Side-chain swaps in a minibinder against a DUF458 domain-containing protein

The starting design was an 88-residue helical minibinder, lying across the strands and neighbouring loops of a DUF458 domain-containing protein from the Parcubacteria group. All structures and binding effects described here were computed, not measured.

Target sequence: MSHEEKIFQSASTAHPLTLAEVMREIAGYINEKPTHRYEIIIGSDSAGFEERPVAIVTAVTVRRVGNGGRYFYLRGEPKLFRQIRDRIYAEAMSSITLAQEIRSRLRELLGDDIFWQDQIHIDVGEKGLTRNFVDEVVGMIRGFNFMAVIKPGSFGASTVADRHT

Starting binder: MVEIDENDEFYKDGREALYKIAVEELGMSEEEFEEIFKKSLEEYLEKAREFEEKGNPELAQSLLEVGGFNAALFGILLKAEEEEEEEQ

Backbone model:
């Protein structure tokens, strides 16, 4: 709900950024070279040890294809996850909710004449995940109208390791 | 062919961003940062080449650059958390 209260980190500023400030940075970056192709990639992962509360880190990458990029990340509050499935769902939902907010705000800032491609990158190649579960997570992302990209070493890239699902 | 190109603007921007986080903000040594950064990119280069062989070279380059840098970010943050726990 309150993404405006979330604090982002970026290498482009000396201090943390609100979501509104991140959105202005992204819009400004795109408006500097509006004829370039832009990709906005959202991905989440967890840093920490098993059986401890872990924070989900969500990264926002703006790629100006062939010409640089900008990076932002958000670290959520630590939560305990007893099952890997619950952690993967939380990572996917963190990405989806942020991606929806970015898409909406960026459209407002840029108007209707500027386009970008957005994607959600997911890591579902963890040991023990079934093909049905992977398909469910991918389907959830696609159901929110985002391109889902499975990271290397997961369902699509590691079919040798995961074809038993 | 997908490759690590250190002269590419996206690579330079991403490396600078991660360097500031790891070295300037978290106090990681430059040698430790370089090790994590290069390892993450090399691991993703291998996987991105598998994607390229399966027919999408543009996607493979995007996965190397974005995925590799995000993996490096997560490795940096994990390393910093481990060092804090060892000091306790």
């Amino acid at each position: 709900m309150s993404h405006e209260e979330k604090i982002f980190q970026s290498a482009s500023t000396a201090h943390p950024l609100t979501l509104a400030e991140v959105m202005r940075e992204i819009a400004g970056y795109i408006n500097e070279k509006p004829t370039h192709r832009y990709e906005i990639i959202i991905g989440s992962d967890s840093a920490g040890f098993e059986e401890r509360p872990v924070a989900i880190v969500t990264a926002v990458t703006v790629r100006r294809v062939g010409n640089g990029g900008r990076y932002f990340y958000l670290r959520g509050e630590p939560k305990l996850f007893r099952q890997i499935r619950d952690r993967i769902y939380a990572e996917a939902m963190s990405s989806i909710t942020l991606a929806q907010e970015i898409r909406s705000r960026l459209r407002e800032l840029l108007g209707d004449d500027i386009f970008w491609q957005d994607q959600i990158h997911i890591d579902v190649g963890e040991k023990g995940l079934t093909r049905n579960f992977v398909d469910e997570v991918v389907g959830m992302i696609r159901g929110f109208n985002f391109m889902a990209v499975i990271k290397p070493g997961s369902f699509g890239a590691s079919t040798v390791a995961d074809r038993h699902t | 062919m997908v490759e690590i190109d250190e002269n590419d603007e996206f690579y330079k921007d991403g490396r600078e961003a991660l360097y500031k986080i790891a070295v300037e903000e978290l106090g990681m040594s430059e040698e430790e940062f370089e090790e994590i950064f290069k390892k993450s990119l090399e691991e993703y280069l291998e996987k991105a080449r598998e994607f390229e062989e399966k027919g999408n070279p543009e996607l493979a380059q995007s996965l190397l650059e974005v995925g590799g840098f995000n993996a490096a970010l997560f490795g940096i943050l994990l390393k910093a958390e481990e060092e804090e726990e060892e000091e306790q």

Binder helix 3 ran over the strands, from target E39 and R63 past I41 and V57 to the loop around F49. Helix 1 sat against target A11, G69, Y71 and Y73, and helix 2 touched target P152. Each round was compared with the baseline, meaning the best design up to that point.

The first round tried F74L in helix 3, where the phenylalanine rested on target S44, D45 and V57. The swap was expected to help and became the baseline. Leucine touched target V57 and A59, and the whole binder shifted. A smaller aliphatic side chain may have seated better on the strands, though contacts changed elsewhere too.

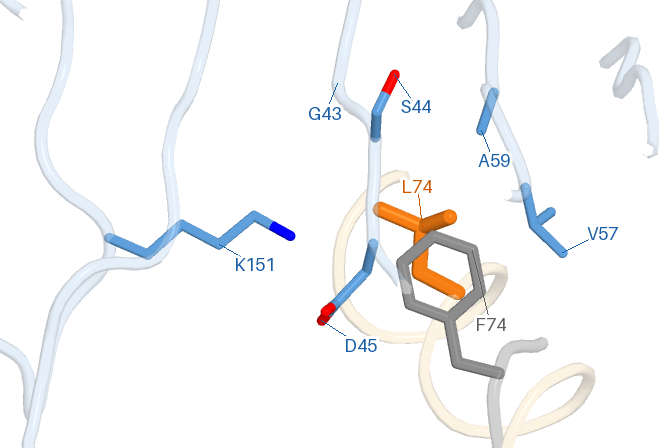
F74L near target S44, D45, V57 and A59, with the old side chain gray, the new one orange and target residues blue. Here and below, any dashes link polar atoms that lie close in one sampled model; a bond that most other predictions lack is treated as absent in the text.

Next came E50R, at a helix 2 glutamate that only grazed target T159. This was expected to hurt and was dropped. Arginine found no stable partner, and the binder moved, losing contacts between its E9 and target N67. Local contacts did not explain the result.

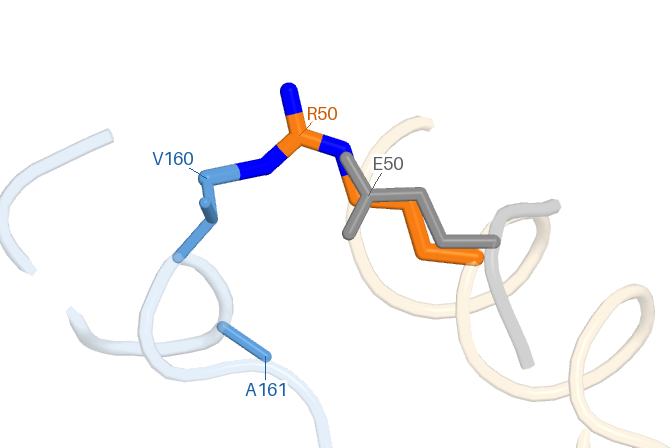
E50R near target V160 and A161, with the old binder overlaid on the new pose.

Round three combined A17Q/L78K. Binder A17 had touched target Y71, while L78 lay against target D45, S46 and A47. Expected to help, the pair entered the baseline. Q17 reached target A11 as well as Y71 and hydrogen-bonded to the G69 backbone, while K78 stayed on S46 and A47. The amide may have anchored helix 1, and lysine may have suited a loop edge near an aspartate, but neither swap was tested alone.

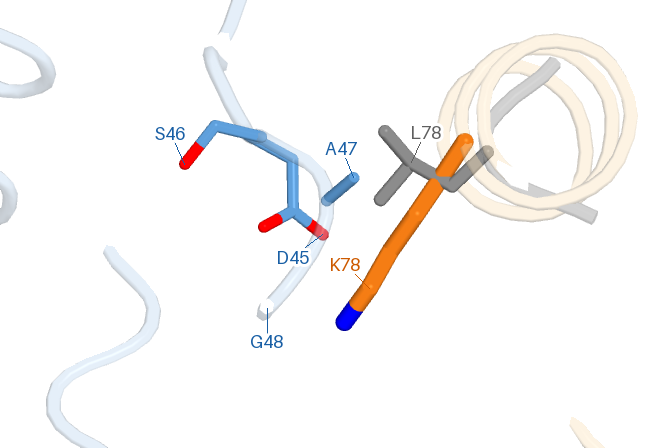
L78K beside target D45, S46, A47 and G48.

G14S followed, at a helix 1 glycine in faint contact with target Y71. It was expected to hurt, so glycine stayed. Serine packed against Y71 and hydrogen-bonded to it, but the backbone hydrogen bond between binder F10 and target N67 disappeared. The local gain may have been offset along the helix.

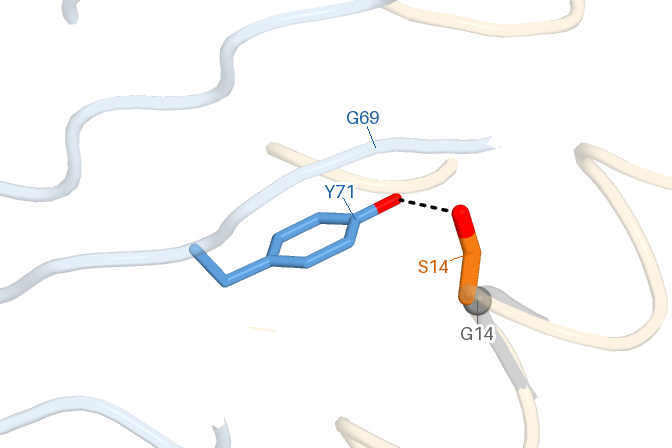
G14S next to target G69 and Y71.

In helix 3, S62R replaced a serine that hydrogen-bonded to target E39. The swap was expected to hurt badly and was discarded. No reliable binding arrangement emerged, leaving no contacts to inspect. Arginine beside a glutamate sounds attractive, but it may have been too long for the space, and target R63 was also nearby.

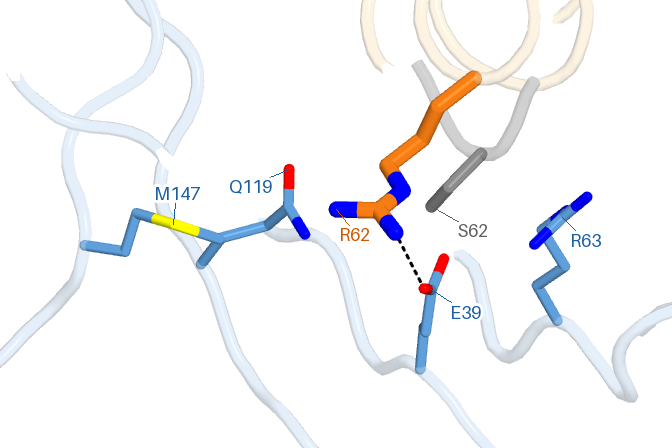
S62R with target E39, R63, Q119 and M147.

Then came I21W, where the binder's isoleucine nestled against target A11 and Y73. This was expected to hurt a great deal, and the baseline stood. Again the binder could not be placed with confidence. The indole was plausibly too bulky for that spot.

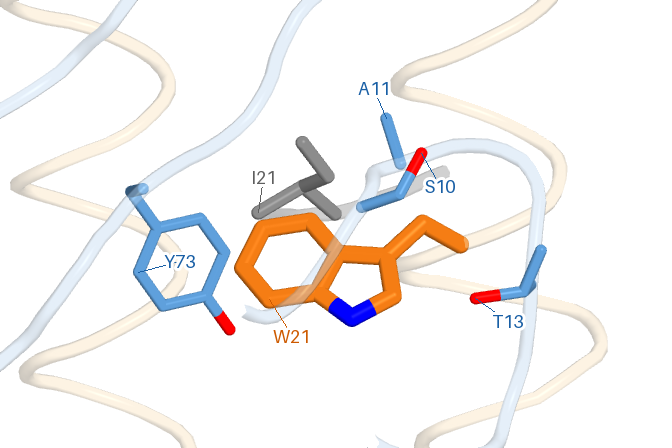
I21W among target S10, A11, T13 and Y73.

F69W changed a binder phenylalanine that leaned on target Y71. It was expected to hurt severely and was set aside. Tryptophan still touched Y71, but helix 1 lost the contacts of F10 with the target N67 backbone, L18 with target Y71, and I21 with target Y73. The larger ring may have nudged that helix out of place.

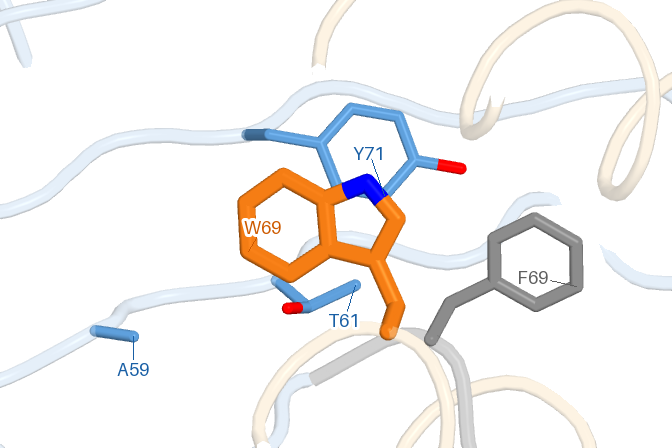
F69W beside target A59, T61 and Y71.

Round eight paired F10P/L74K. Binder F10 had packed against target R63 and G68 and made its backbone bond to N67, while L74 by now covered target G43 to D45 and V57 to A59. Together they were expected to hurt, and neither was kept. The binder shifted, with proline on target G66 and N67 and lysine only brushing V57. Proline cannot donate a backbone hydrogen bond, and lysine's charge is costly to bury, so either could have been responsible.

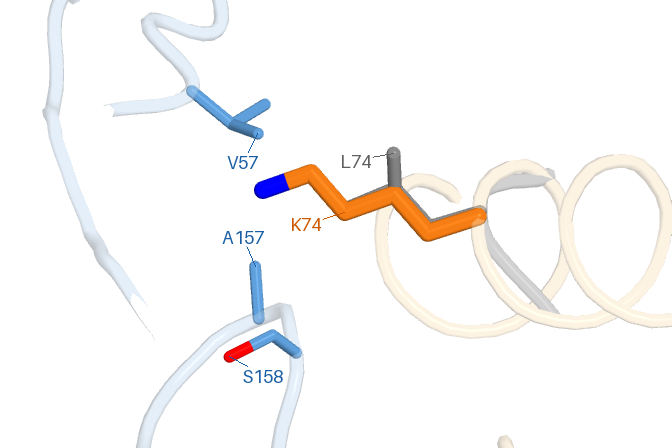
L74K near target V57, A157 and S158, with the old binder overlaid on the new pose.

Farther along helix 3, E81I replaced a glutamate that formed a salt bridge with target R75. This swap was expected to help and was carried forward. Isoleucine packed against target A47 and R75, and binder E84 took up a salt bridge to R75. Binder E82 and E86 also reached target G48 and F49. The design apparently gained nonpolar packing while still satisfying the arginine's charge.

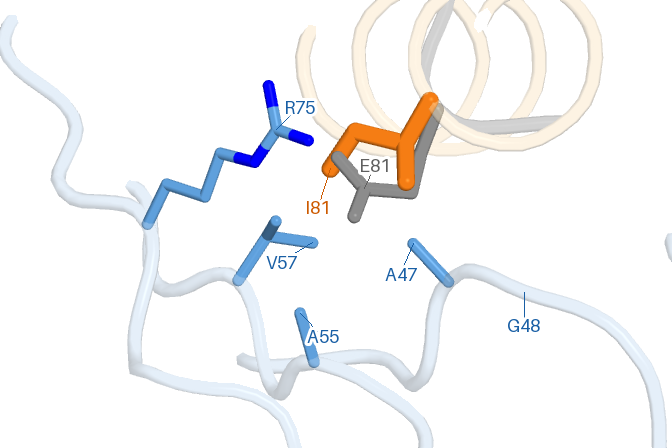
E81I with target A47, G48, V57 and R75.

G75S altered a binder glycine with no lasting target contact. It was expected to make little difference, and the baseline was unchanged. Serine did not engage the target either, which probably explains the tie.

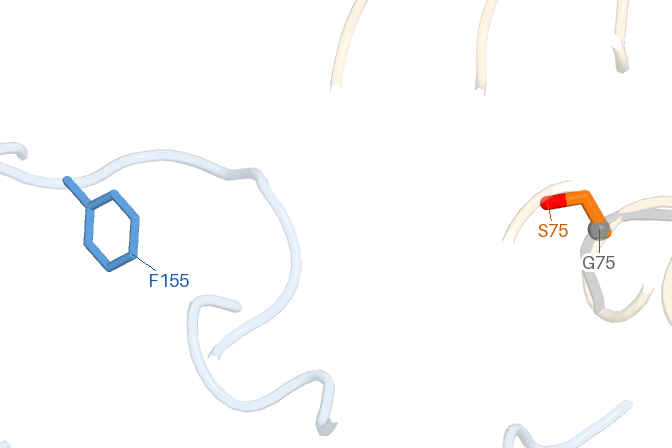
G75S near target F155.

N70F came next. The binder's asparagine touched target I41 and hydrogen-bonded to T61 and to the backbones of I41 and A59. The swap was expected to hurt and was not adopted. Phenylalanine spread over target I41, I42, G43, A59, T61 and H121, but could make none of those bonds, and binder Y44 lost its hydrogen bond to H121. Broader packing seemingly did not pay for covering polar groups without giving them a partner.

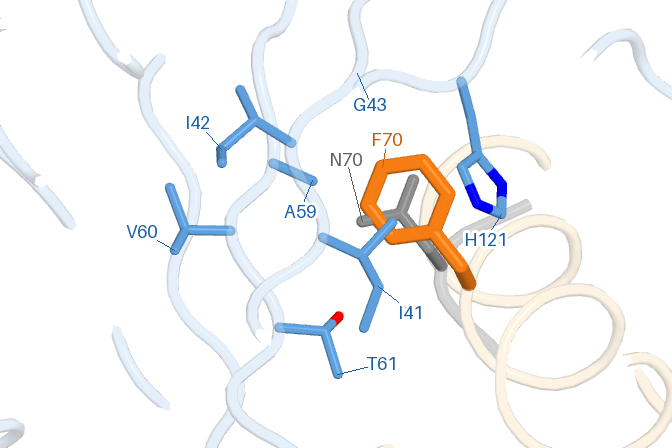
N70F over target I41, I42, G43, A59, T61 and H121.

Round twelve tried V66G, at a binder valine resting on target I41, T61 and R63. It was expected to help, and it joined the baseline. Glycine hardly reached those residues, but binder S62 gained a hydrogen bond to target Q119, and F10 packed against target N67. Glycine usually destabilizes a helix, yet removing the branched side chain may have let its neighbours settle better.

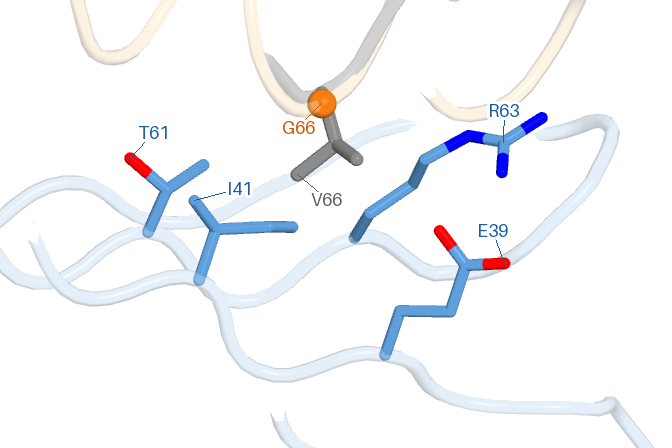
V66G facing target E39, I41, T61 and R63.

L74M revisited the leucine lying across target G43 to D45 and V57 to A59. It was expected neither to help nor to hurt, so leucine remained. Methionine covered nearly the same patch, though binder L77 lost touch with target V57. The two similarly sized nonpolar side chains seemed interchangeable here.

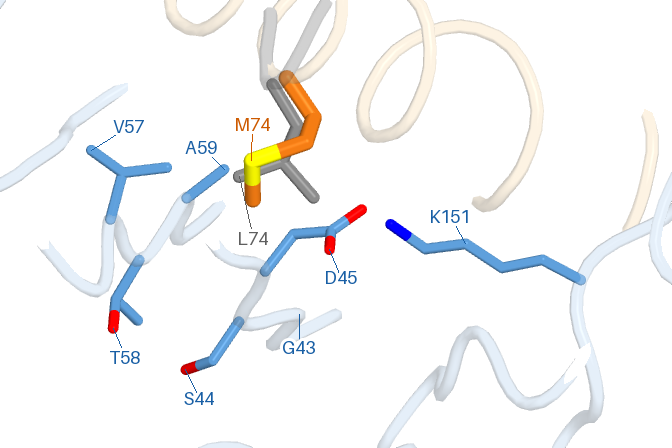
L74M against target G43, S44, D45, V57, T58 and A59.

With L59Q, the swap fell on a binder leucine that skimmed target M147. Little change in binding was expected, and it was not kept. Glutamine made no consistent contact. Hydrogen bonds from binder F10, Y44 and S62 to target N67, H121 and Q119 dropped out, so the contacts did not readily explain the tie.

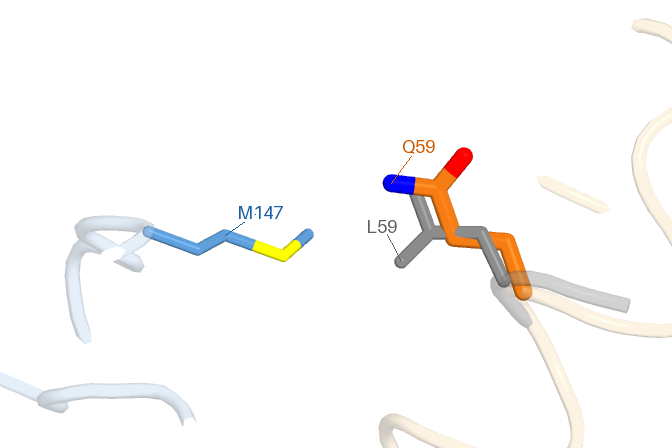
L59Q near target M147.

G14S/L59Q then combined two earlier swaps, at binder residues only lightly touching target Y71 and M147, respectively. The pair was expected to leave binding about the same, and the baseline held. S14 again hydrogen-bonded to Y71, and Q59 just grazed M147. Binder D13 gained a salt bridge to target R70, while Y44 lost its bond to target H121. Serine's earlier penalty did not recur, but the baseline had also changed since then, so Q59 could not be credited with a rescue.

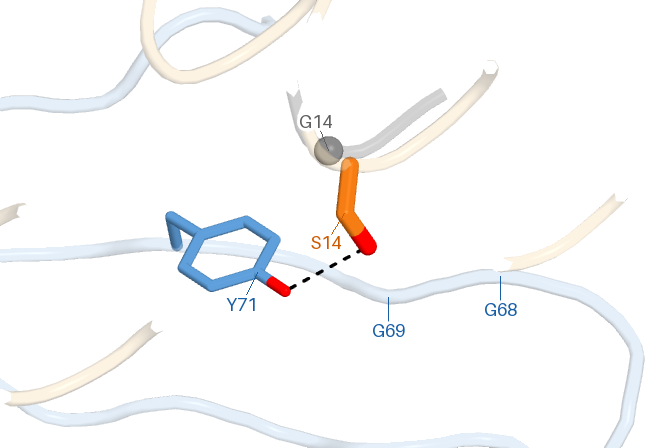
G14S beside target G68, G69 and Y71.

The best design overall carried A17Q/V66G/F74L/L78K/E81I. It had a confidently modelled interface and was expected to bind far better than the start.

Final binder: MVEIDENDEFYKDGREQLYKIAVEELGMSEEEFEEIFKKSLEEYLEKAREFEEKGNPELAQSLLEGGGFNAALLGILKKAIEEEEEEQ

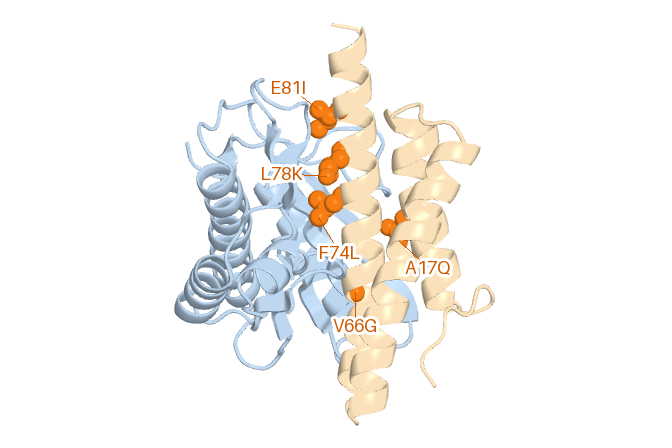
The final complex, with the target pale blue, the binder pale orange and the side chains that differ from the start as orange spheres.

For this target, the predictions favored a helix 3 fitted closely to the strands. At binder position 74, over target V57 and A59, that meant leucine or methionine rather than phenylalanine. They favored asparagine at 70 to satisfy target T61 and the strand backbone, glycine over valine at 66, and a short serine at 62 facing target E39 and Q119. Isoleucine suited position 81, against target A47 and R75, with binder E84 supplying the salt bridge.

Around target A11, Y71 and Y73, the predictions favored keeping binder I21 and F69 and using glutamine at 17, though Q17 was supported only together with K78. Binder F10 held the target N67 loop, and Y44 and K47 sat on target P152. The swaps tried at 59 and 75 offered nothing, nor did serine at 14. The main things to avoid were tryptophan at 21 or 69 and arginine at 62, followed by phenylalanine at 70, arginine at 50 and the F10P/L74K pair.